Mutating a nanobody against a DJ-1/PfpI family protein

The surface this nanobody covered was a group of loops beside a helix, where exposed hydrophobic side chains sat among polar and charged ones. It belonged to a DJ-1/PfpI family protein from Lactobacillales. Every structure and binding outcome here came from computation, not experiment.

Target sequence: MKTAVFLLLNEYADWEGAYLSSQLNQLTDWTVKTASIQKTIHSIGGFQTKVDYSINEIPLETELLVLIGGNSWHINSLEITNLIKNRLVAGKTVAAICGRVMSNIQTCLDSWKNKL

Starting nanobody: QVQLQESGGGTVQPGGSLKLSCSAAPERNIIILKMGWFRQAPGQEREFVAGIDLVDGSTYYADSVKGRFTISRDNAMNAVYLQMNSVKAEDTAVYYCAAGLMVDDVGEEEEYDYWGQGTQVTVSS

Co-folded model of the target and the binder:
């Protein structure tokens, strides 16, 4: 059983993860879970989401961490950067959807490349 | 897990000032998302004093300390301070530092996962 964890911050972009999560969760060897920095968040589209994990609870064996963009990525959070860095150091896969998310990830990836 | 160490407690006169410190030593890969101060006076339940969301820097205060106490954090992100000004006799208590792994409900002690041993503050004339 492979797990994809979608990282959703408050004001997440509903449309960015909708197709991928729907396709993955219908596969018999995949399950979709959600994570955030708080228990309950709201999407740009007004949906309330109770997440499965805090960012500290994401299982080590998680196959894929998917970063979903939205209005909250304007904050340069050291905590979110550390989550991404820890996954990359462990050789685990991270995917990102949205330009704001890509800006934060690129900063983390550049730092990691300089230390390889 | 996370080890929390309070310091700065002691005796202070009414109207005086005192600064409490709390340092956190998390194990590898533990990300602290909020920190707070709670206090317990003799014969009373432990109560929220001040807290900080470490992701966005928002600060929160109990009504009894607003305008007198200030919570702040170290630039290193693993230490917080409580500046206590204009202290009153009712501020006498054991002050506990706490750390949480989610930013929800900063004022609720049930939402904190790790606790320090406490440091005594005594306001006496």
């Amino acid at each position: 059983m492979k797990t994809a964890v979608f990282l959703l911050l408050n004001e997440y972009a509903d449309w960015e993860g909708a197709y991928l999560s729907s396709q993955l969760n219908q596969l018999t060897d995949w399950t979709v879970k959600t994570a955030s920095i708080q228990k309950t968040i709201h999407s740009i589209g007004g949906f309330q989401t109770k997440v499965d994990y805090s960012i500290n609870e994401i299982p080590l064996e998680t196959e894929l961490l998917v970063l979903i963009g939205g209005n909250s990525w304007h904050i340069n959070s050291l905590e979110i950067t550390n989550l991404i860095k820890n996954r990359l150091v462990a050789g685990k896969t991270v995917a990102a959807i949205c330009g704001r998310v890509m800006s934060n990830i690129q900063t983390c990836l550049d730092s990691w490349k300089n230390k390889l | 897990q996370v080890q929390l160490q309070e310091s700065g407690g002691g005796t202070v006169q009414p109207g005086g000032s005192l600064k409490l410190s709390c340092s956190a030593a998390p194990e590898r890969n533990i990300i602290i998302l909020k920190m707070g101060w709670f206090r317990q006076a003799p014969g009373q339940e432990r109560e929220f004093v001040a807290g900080i969301d470490l992701v966005d820097g928002s600060t929160y205060y109990a009504d009894s300390v607003k305008g007198r106490f200030t919570i702040s954090r170290d630039n290193a992100m693993n230490a917080v301070y409580l500046q206590m000004n204009s202290v009153k006799a009712e501020d006498t208590a054991v002050y506990y530092c706490a750390a949480g792994l989610m930013v929800d409900d900063v004022g609720e002690e049930e939402e904190y996962d790790y606790w320090g041993q406490g440091t005594q503050v005594t306001v006496s004339s």

Residues were numbered sequentially along each chain, without an antibody scheme. The binder's CDR1 loop laid Ile31 and Leu33 against target Ile55 and the helix around Glu79, while CDR2 reached target Ile37 through Val55. CDR3 followed the target loop from Ile37 to Lys39, with binder Glu111 forming a salt bridge to that lysine. Each mutant was built on the best design so far, called the parent sequence.

The prediction for V55F+M102W was a large gain in affinity. In CDR2, Phe55 kept valine's contact with target Ile37 and added Ser77 and Ile80. In CDR3, Trp102 retained methionine's contacts with target Ile37, Gln38, Lys39 and Ser54 and extended to Val51 and Tyr53. The larger rings probably buried more surface, though neither was tested alone. This mutant became the parent sequence.

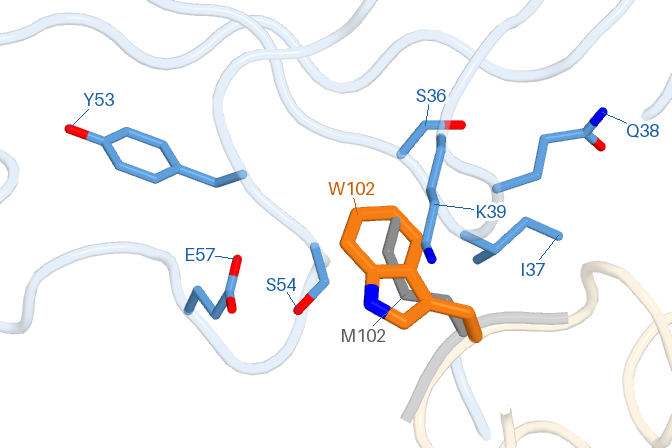
M102W near target Ile37, Lys39 and Tyr53, with the old side chain gray, the new one orange and target residues blue. In every panel, a dashed line is a polar contact in that particular model; the discussion ignores those that don't recur across predictions.

L33Y+F55Q+V103P seemed to diminish predicted affinity sharply. In the parent sequence, all three hydrophobic residues touched target Ile37, and Val103 also made a backbone hydrogen bond to it. The mutant could not be placed reliably. Added polarity or proline's missing backbone NH might have hurt, but the effects could not be separated.

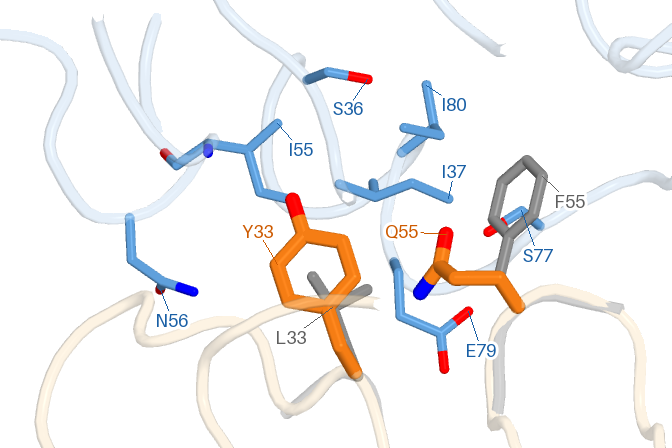
L33Y+F55Q laid onto the earlier design's pose, near target Ile37, Ile55 and Ile80.

The binder bearing W102N was predicted to stick far less well than the parent sequence. Where tryptophan had spanned neighboring target loops, asparagine only grazed Ile37 and Lys39. A small polar amide apparently could not replace the broad ring.

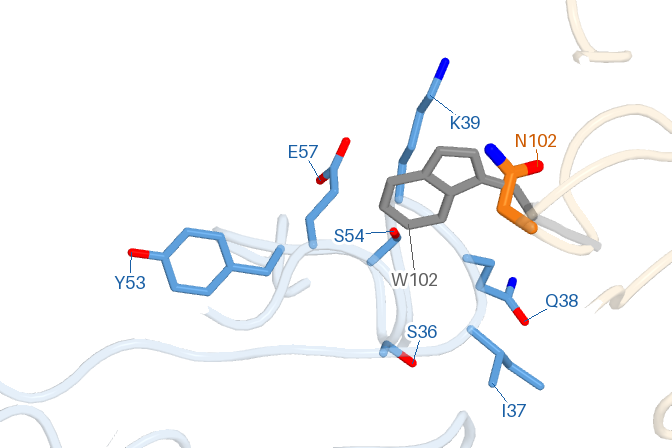
W102N beside target Ile37, Lys39 and Tyr53.

I31L+L33I+D104W was computed to be strongly affinity-reducing. Binder Ile31 and Leu33 had rested against target Ile55 and the helix, while Asp104 in CDR3 had hydrogen-bonded to the backbone of target Lys39. No dependable complex emerged, leaving both the altered CDR1 branching and the bulky tryptophan as suspects.

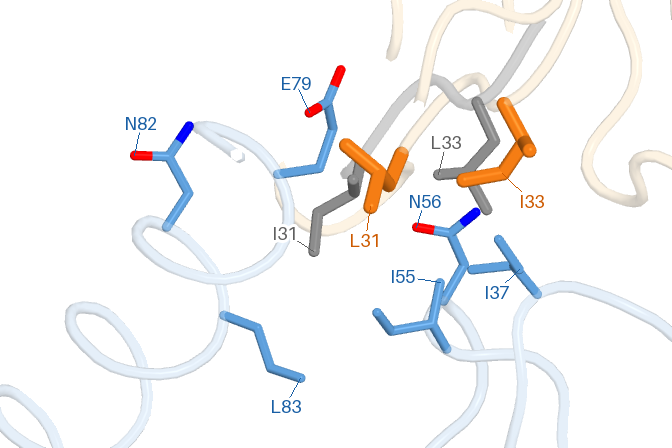
I31L+L33I among target Ile37, Ile55, Glu79 and Leu83.

F55T appeared to lower modelled affinity. Threonine still touched target Ile37 and made a backbone hydrogen bond to Ser77, but lost the ring's packing against Ser77 and Ile80. Together with the starting valine, it suggested that short side chains left this patch underfilled.

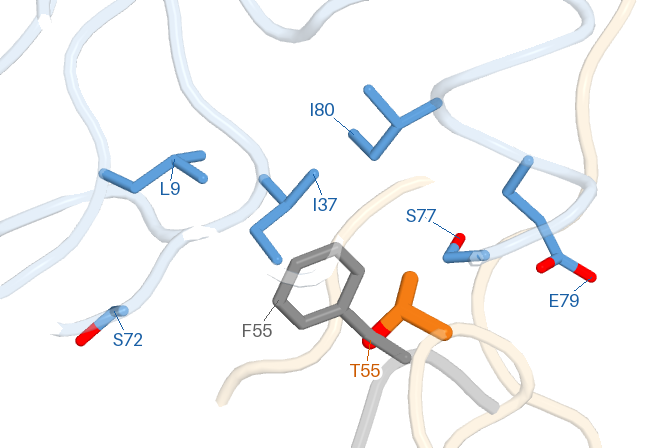
F55T near target Ile37, Ser77 and Ile80.

With L101Y+W102F+D104N, the binder was expected to hold on far more weakly than the parent sequence. The original CDR3 residues had covered target Asn56, the patch around Tyr53 and the Lys39 backbone, respectively. A smaller ring at 102 or a lost charge at 104 could have mattered, as could the tyrosine, but the mutant's position was too uncertain to tell.

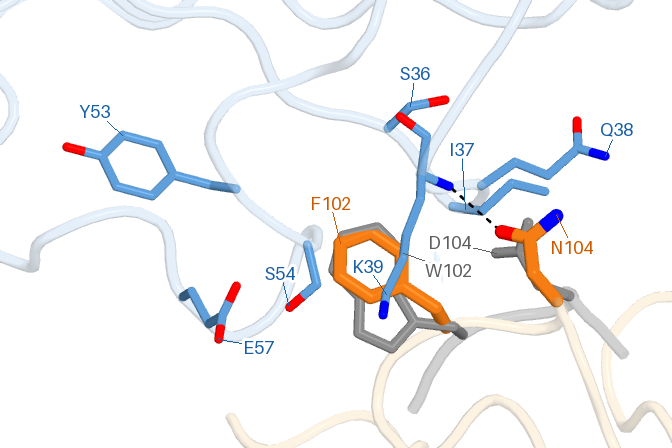
W102F+D104N beside target Gln38, Lys39 and Tyr53.

For N29D+D104Y, the prediction was a large loss of affinity. Asn29 in CDR1 had hydrogen-bonded to target Asn86, and binder Asp104 had lain against target Gln38 and Lys39. The mutant found no convincing placement. As in the earlier replacements of Asp104, an accompanying change made blame hard to assign.

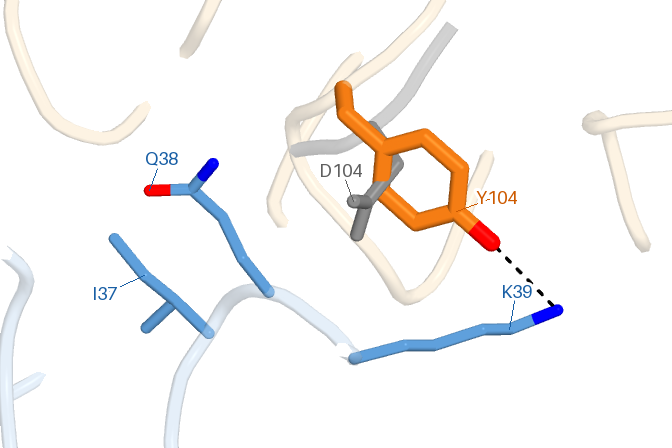
D104Y next to target Ile37, Gln38 and Lys39.

W102A seemed to cut predicted affinity steeply. Alanine left only a methyl group where the ring had stretched between target Ile37 and Tyr53, and no reliable binding arrangement remained. This single mutation strengthened the case for tryptophan as an anchor.

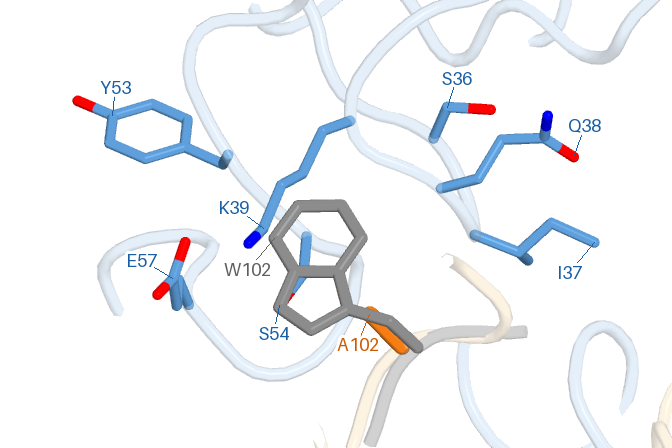
W102A near target Ile37, Tyr53 and Ser54.

The N29D+I32K binder was modelled as sticking much worse than the parent sequence. Asp29 lost the hydrogen bond to target Asn86 and only brushed Asn56. Binder Lys32, like the isoleucine before it, hardly met the target. New contacts elsewhere, including binder Phe55 with target Ile75, suggested that the added CDR1 charges had shifted the fit.

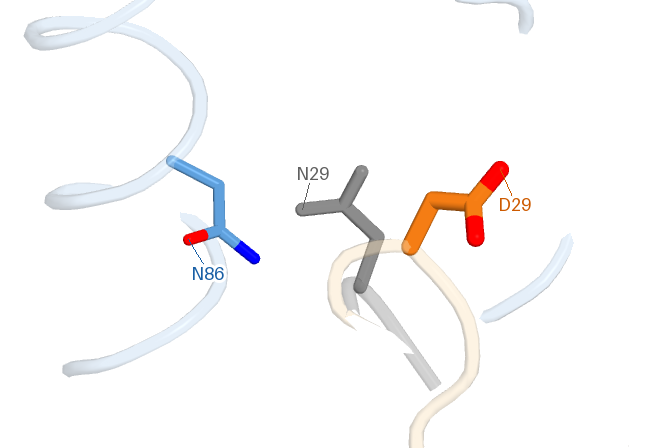
N29D beside target Asn86.

R28G+F55Y+V103T came out as affinity-enhancing in the calculations. Tyr55 kept phenylalanine's packing, added target His74 and hydrogen-bonded to the backbones of Ser72 and His74. Thr103 preserved valine's backbone pairing with target Ile37 and added a hydrogen bond to that backbone, while giving up Gln38. Binder position 28 made no lasting contact in either form. The new hydroxyls plausibly satisfied exposed backbone groups in the target loops, though no mutation was isolated. All three entered the parent sequence.

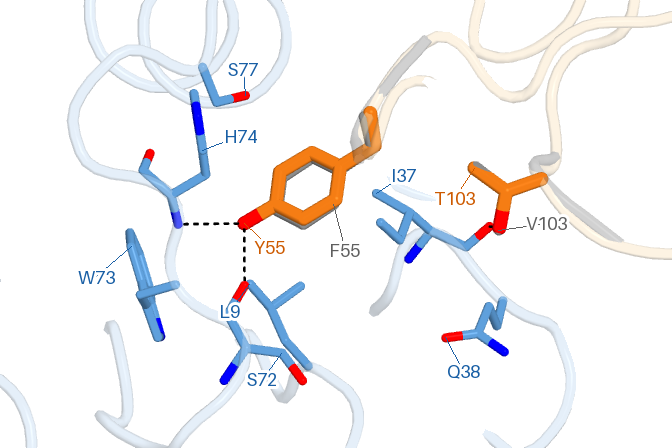
F55Y+V103T with target Ile37, Ser72 and His74.

L54F seemed to enhance predicted affinity. At this CDR2 position, leucine and phenylalanine both merely skimmed target Glu79, so the contacts did not explain the gain. The mutation was carried forward.

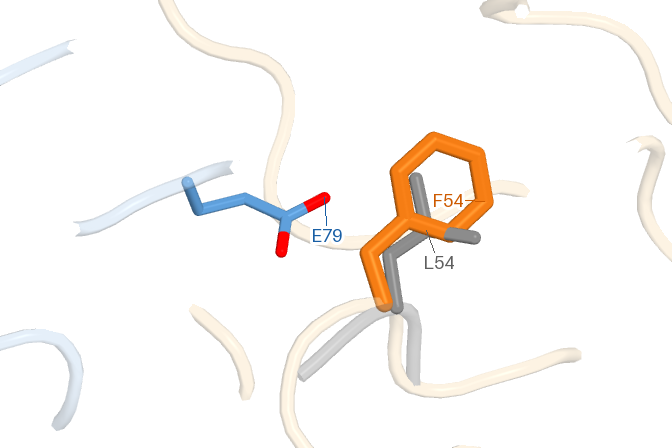
L54F near target Glu79.

The binder carrying D56Q+L101F was predicted to stick less well than the new parent sequence. Gln56 in CDR2 met target His74 more fully than aspartate had, and Phe101 lay against target Asn56 as leucine had. Binder Phe54 gained packing on target Glu79, but binder Tyr55 and Asp104 lost theirs on target Leu9 and Lys39, respectively. Those losses may have outweighed the gains.

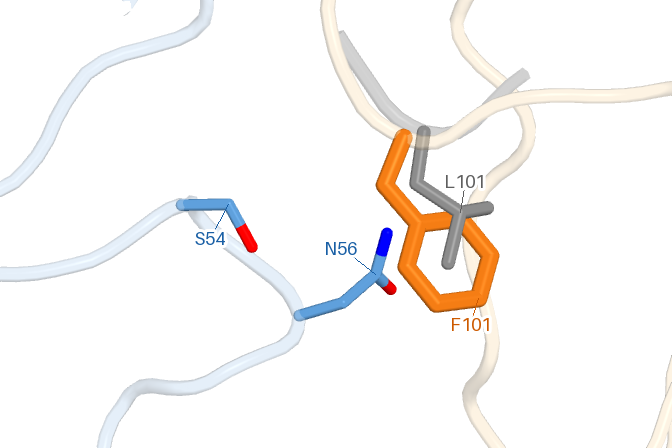
L101F beside target Ser54 and Asn56.

The computed verdict on I31L+I32R was much weaker binding. Ile31 had nestled among target Ile55, Glu79, Asn82 and Leu83, whereas leucine engaged only Asn56. Arg32 stayed peripheral, and binder Asn29 lost target Asn86. New backbone hydrogen bonds from binder Leu101 did not compensate. Isoleucine's branching may have suited the helix better, although arginine could also have disturbed the loop.

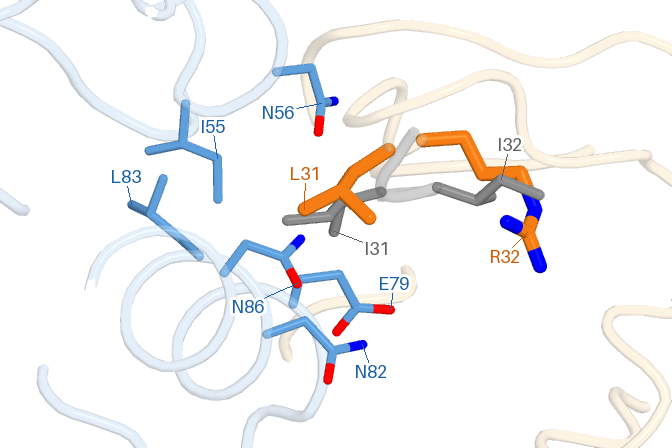
I31L+I32R near target Ile55, Asn56, Glu79 and Leu83.

N29S appeared to leave predicted affinity about intact. Asparagine had leaned on target Asn86, while serine only grazed it and Asn56. This contact therefore looked dispensable, and its loss alone was unlikely to explain the N29D mutants. The parent sequence kept Asn29.

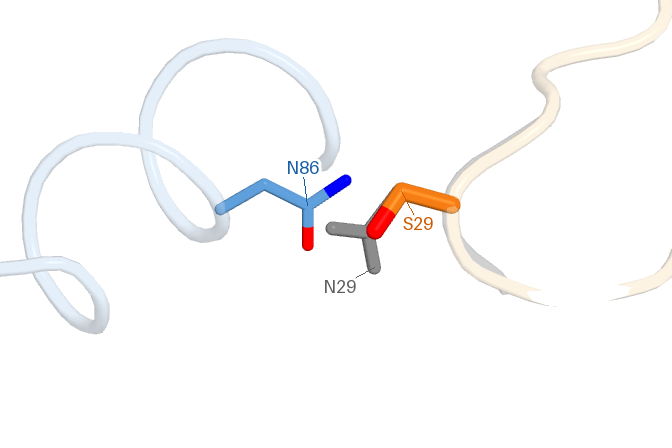
N29S next to target Asn86.

The I31V binder was expected to stick more weakly than the parent sequence. Valine kept target Ile55, Glu79 and the backbone hydrogen bond to Asn56, but no longer reached Asn82 or Leu83. Binder Tyr55 also lost target Leu9. Isoleucine's extra carbon probably helped fill the space against the helix.

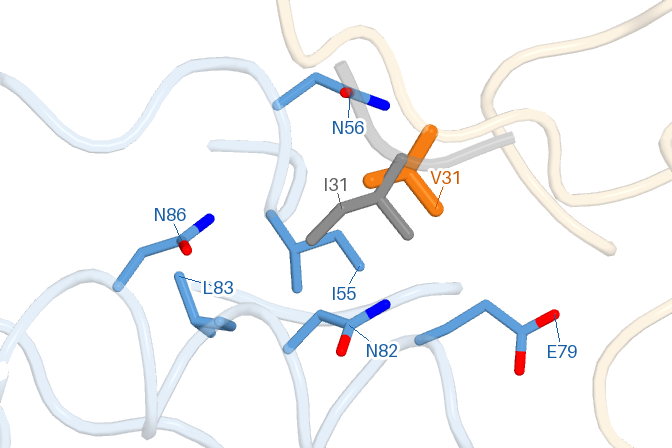
I31V among target Ile55, Glu79, Asn82 and Leu83.

W102L+E111Q was predicted to be affinity-reducing. Leucine retained target Ile37, Gln38 and Ser54 but lost Lys39, Val51 and Tyr53. Neutral Gln111 gave up the salt bridge to target Lys39, and binder Asp104 stopped packing there too. Either mutation could have been responsible. The drop was milder than for W102N or W102A, perhaps because leucine kept some hydrophobic coverage, though the parent sequence differed.

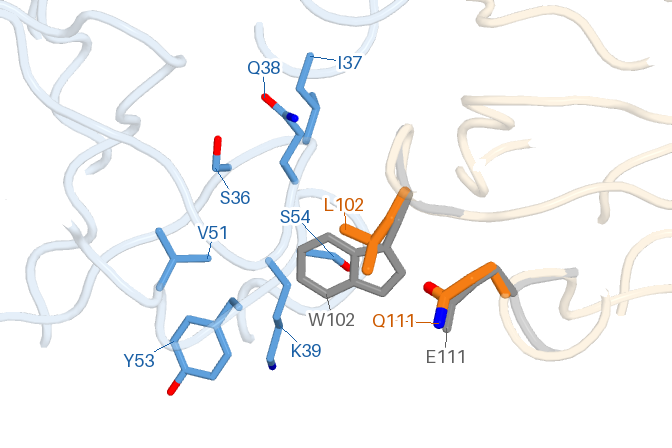
W102L+E111Q beside target Lys39, Val51 and Tyr53.

The best design overall carried R28G+L54F+V55Y+M102W+V103T. It had a confidently modelled interface and was predicted to bind far better than the starting nanobody.

Final sequence: QVQLQESGGGTVQPGGSLKLSCSAAPEGNIIILKMGWFRQAPGQEREFVAGIDFYDGSTYYADSVKGRFTISRDNAMNAVYLQMNSVKAEDTAVYYCAAGLWTDDVGEEEEYDYWGQGTQVTVSS

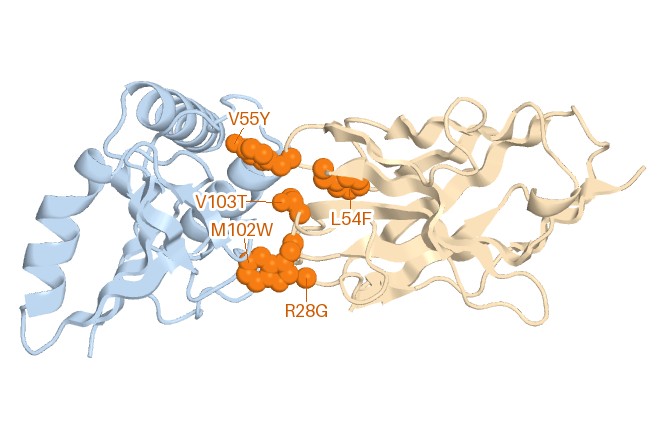
The final complex, with the target pale blue, the binder pale orange and side chains that differ from the start as orange spheres.

The predictions favored a binder with aromatic anchors around target Ile37: tryptophan at 102 to span the loops, and tyrosine at 55 to combine packing with backbone hydrogen bonds. They preferred isoleucine at 31 against the helix and, for unclear reasons, phenylalanine at 54. With support only from combined mutations, they also favored hydrophobic Leu33, hydrogen-bonding Thr103 and Asp104, and acidic Glu111 facing target Lys39. The clearest things to avoid were smaller side chains at binder positions 31, 55 and 102. Combinations that put charge at 29 or 32, an aromatic ring at 101 or 104, or proline at 103 were also disfavored.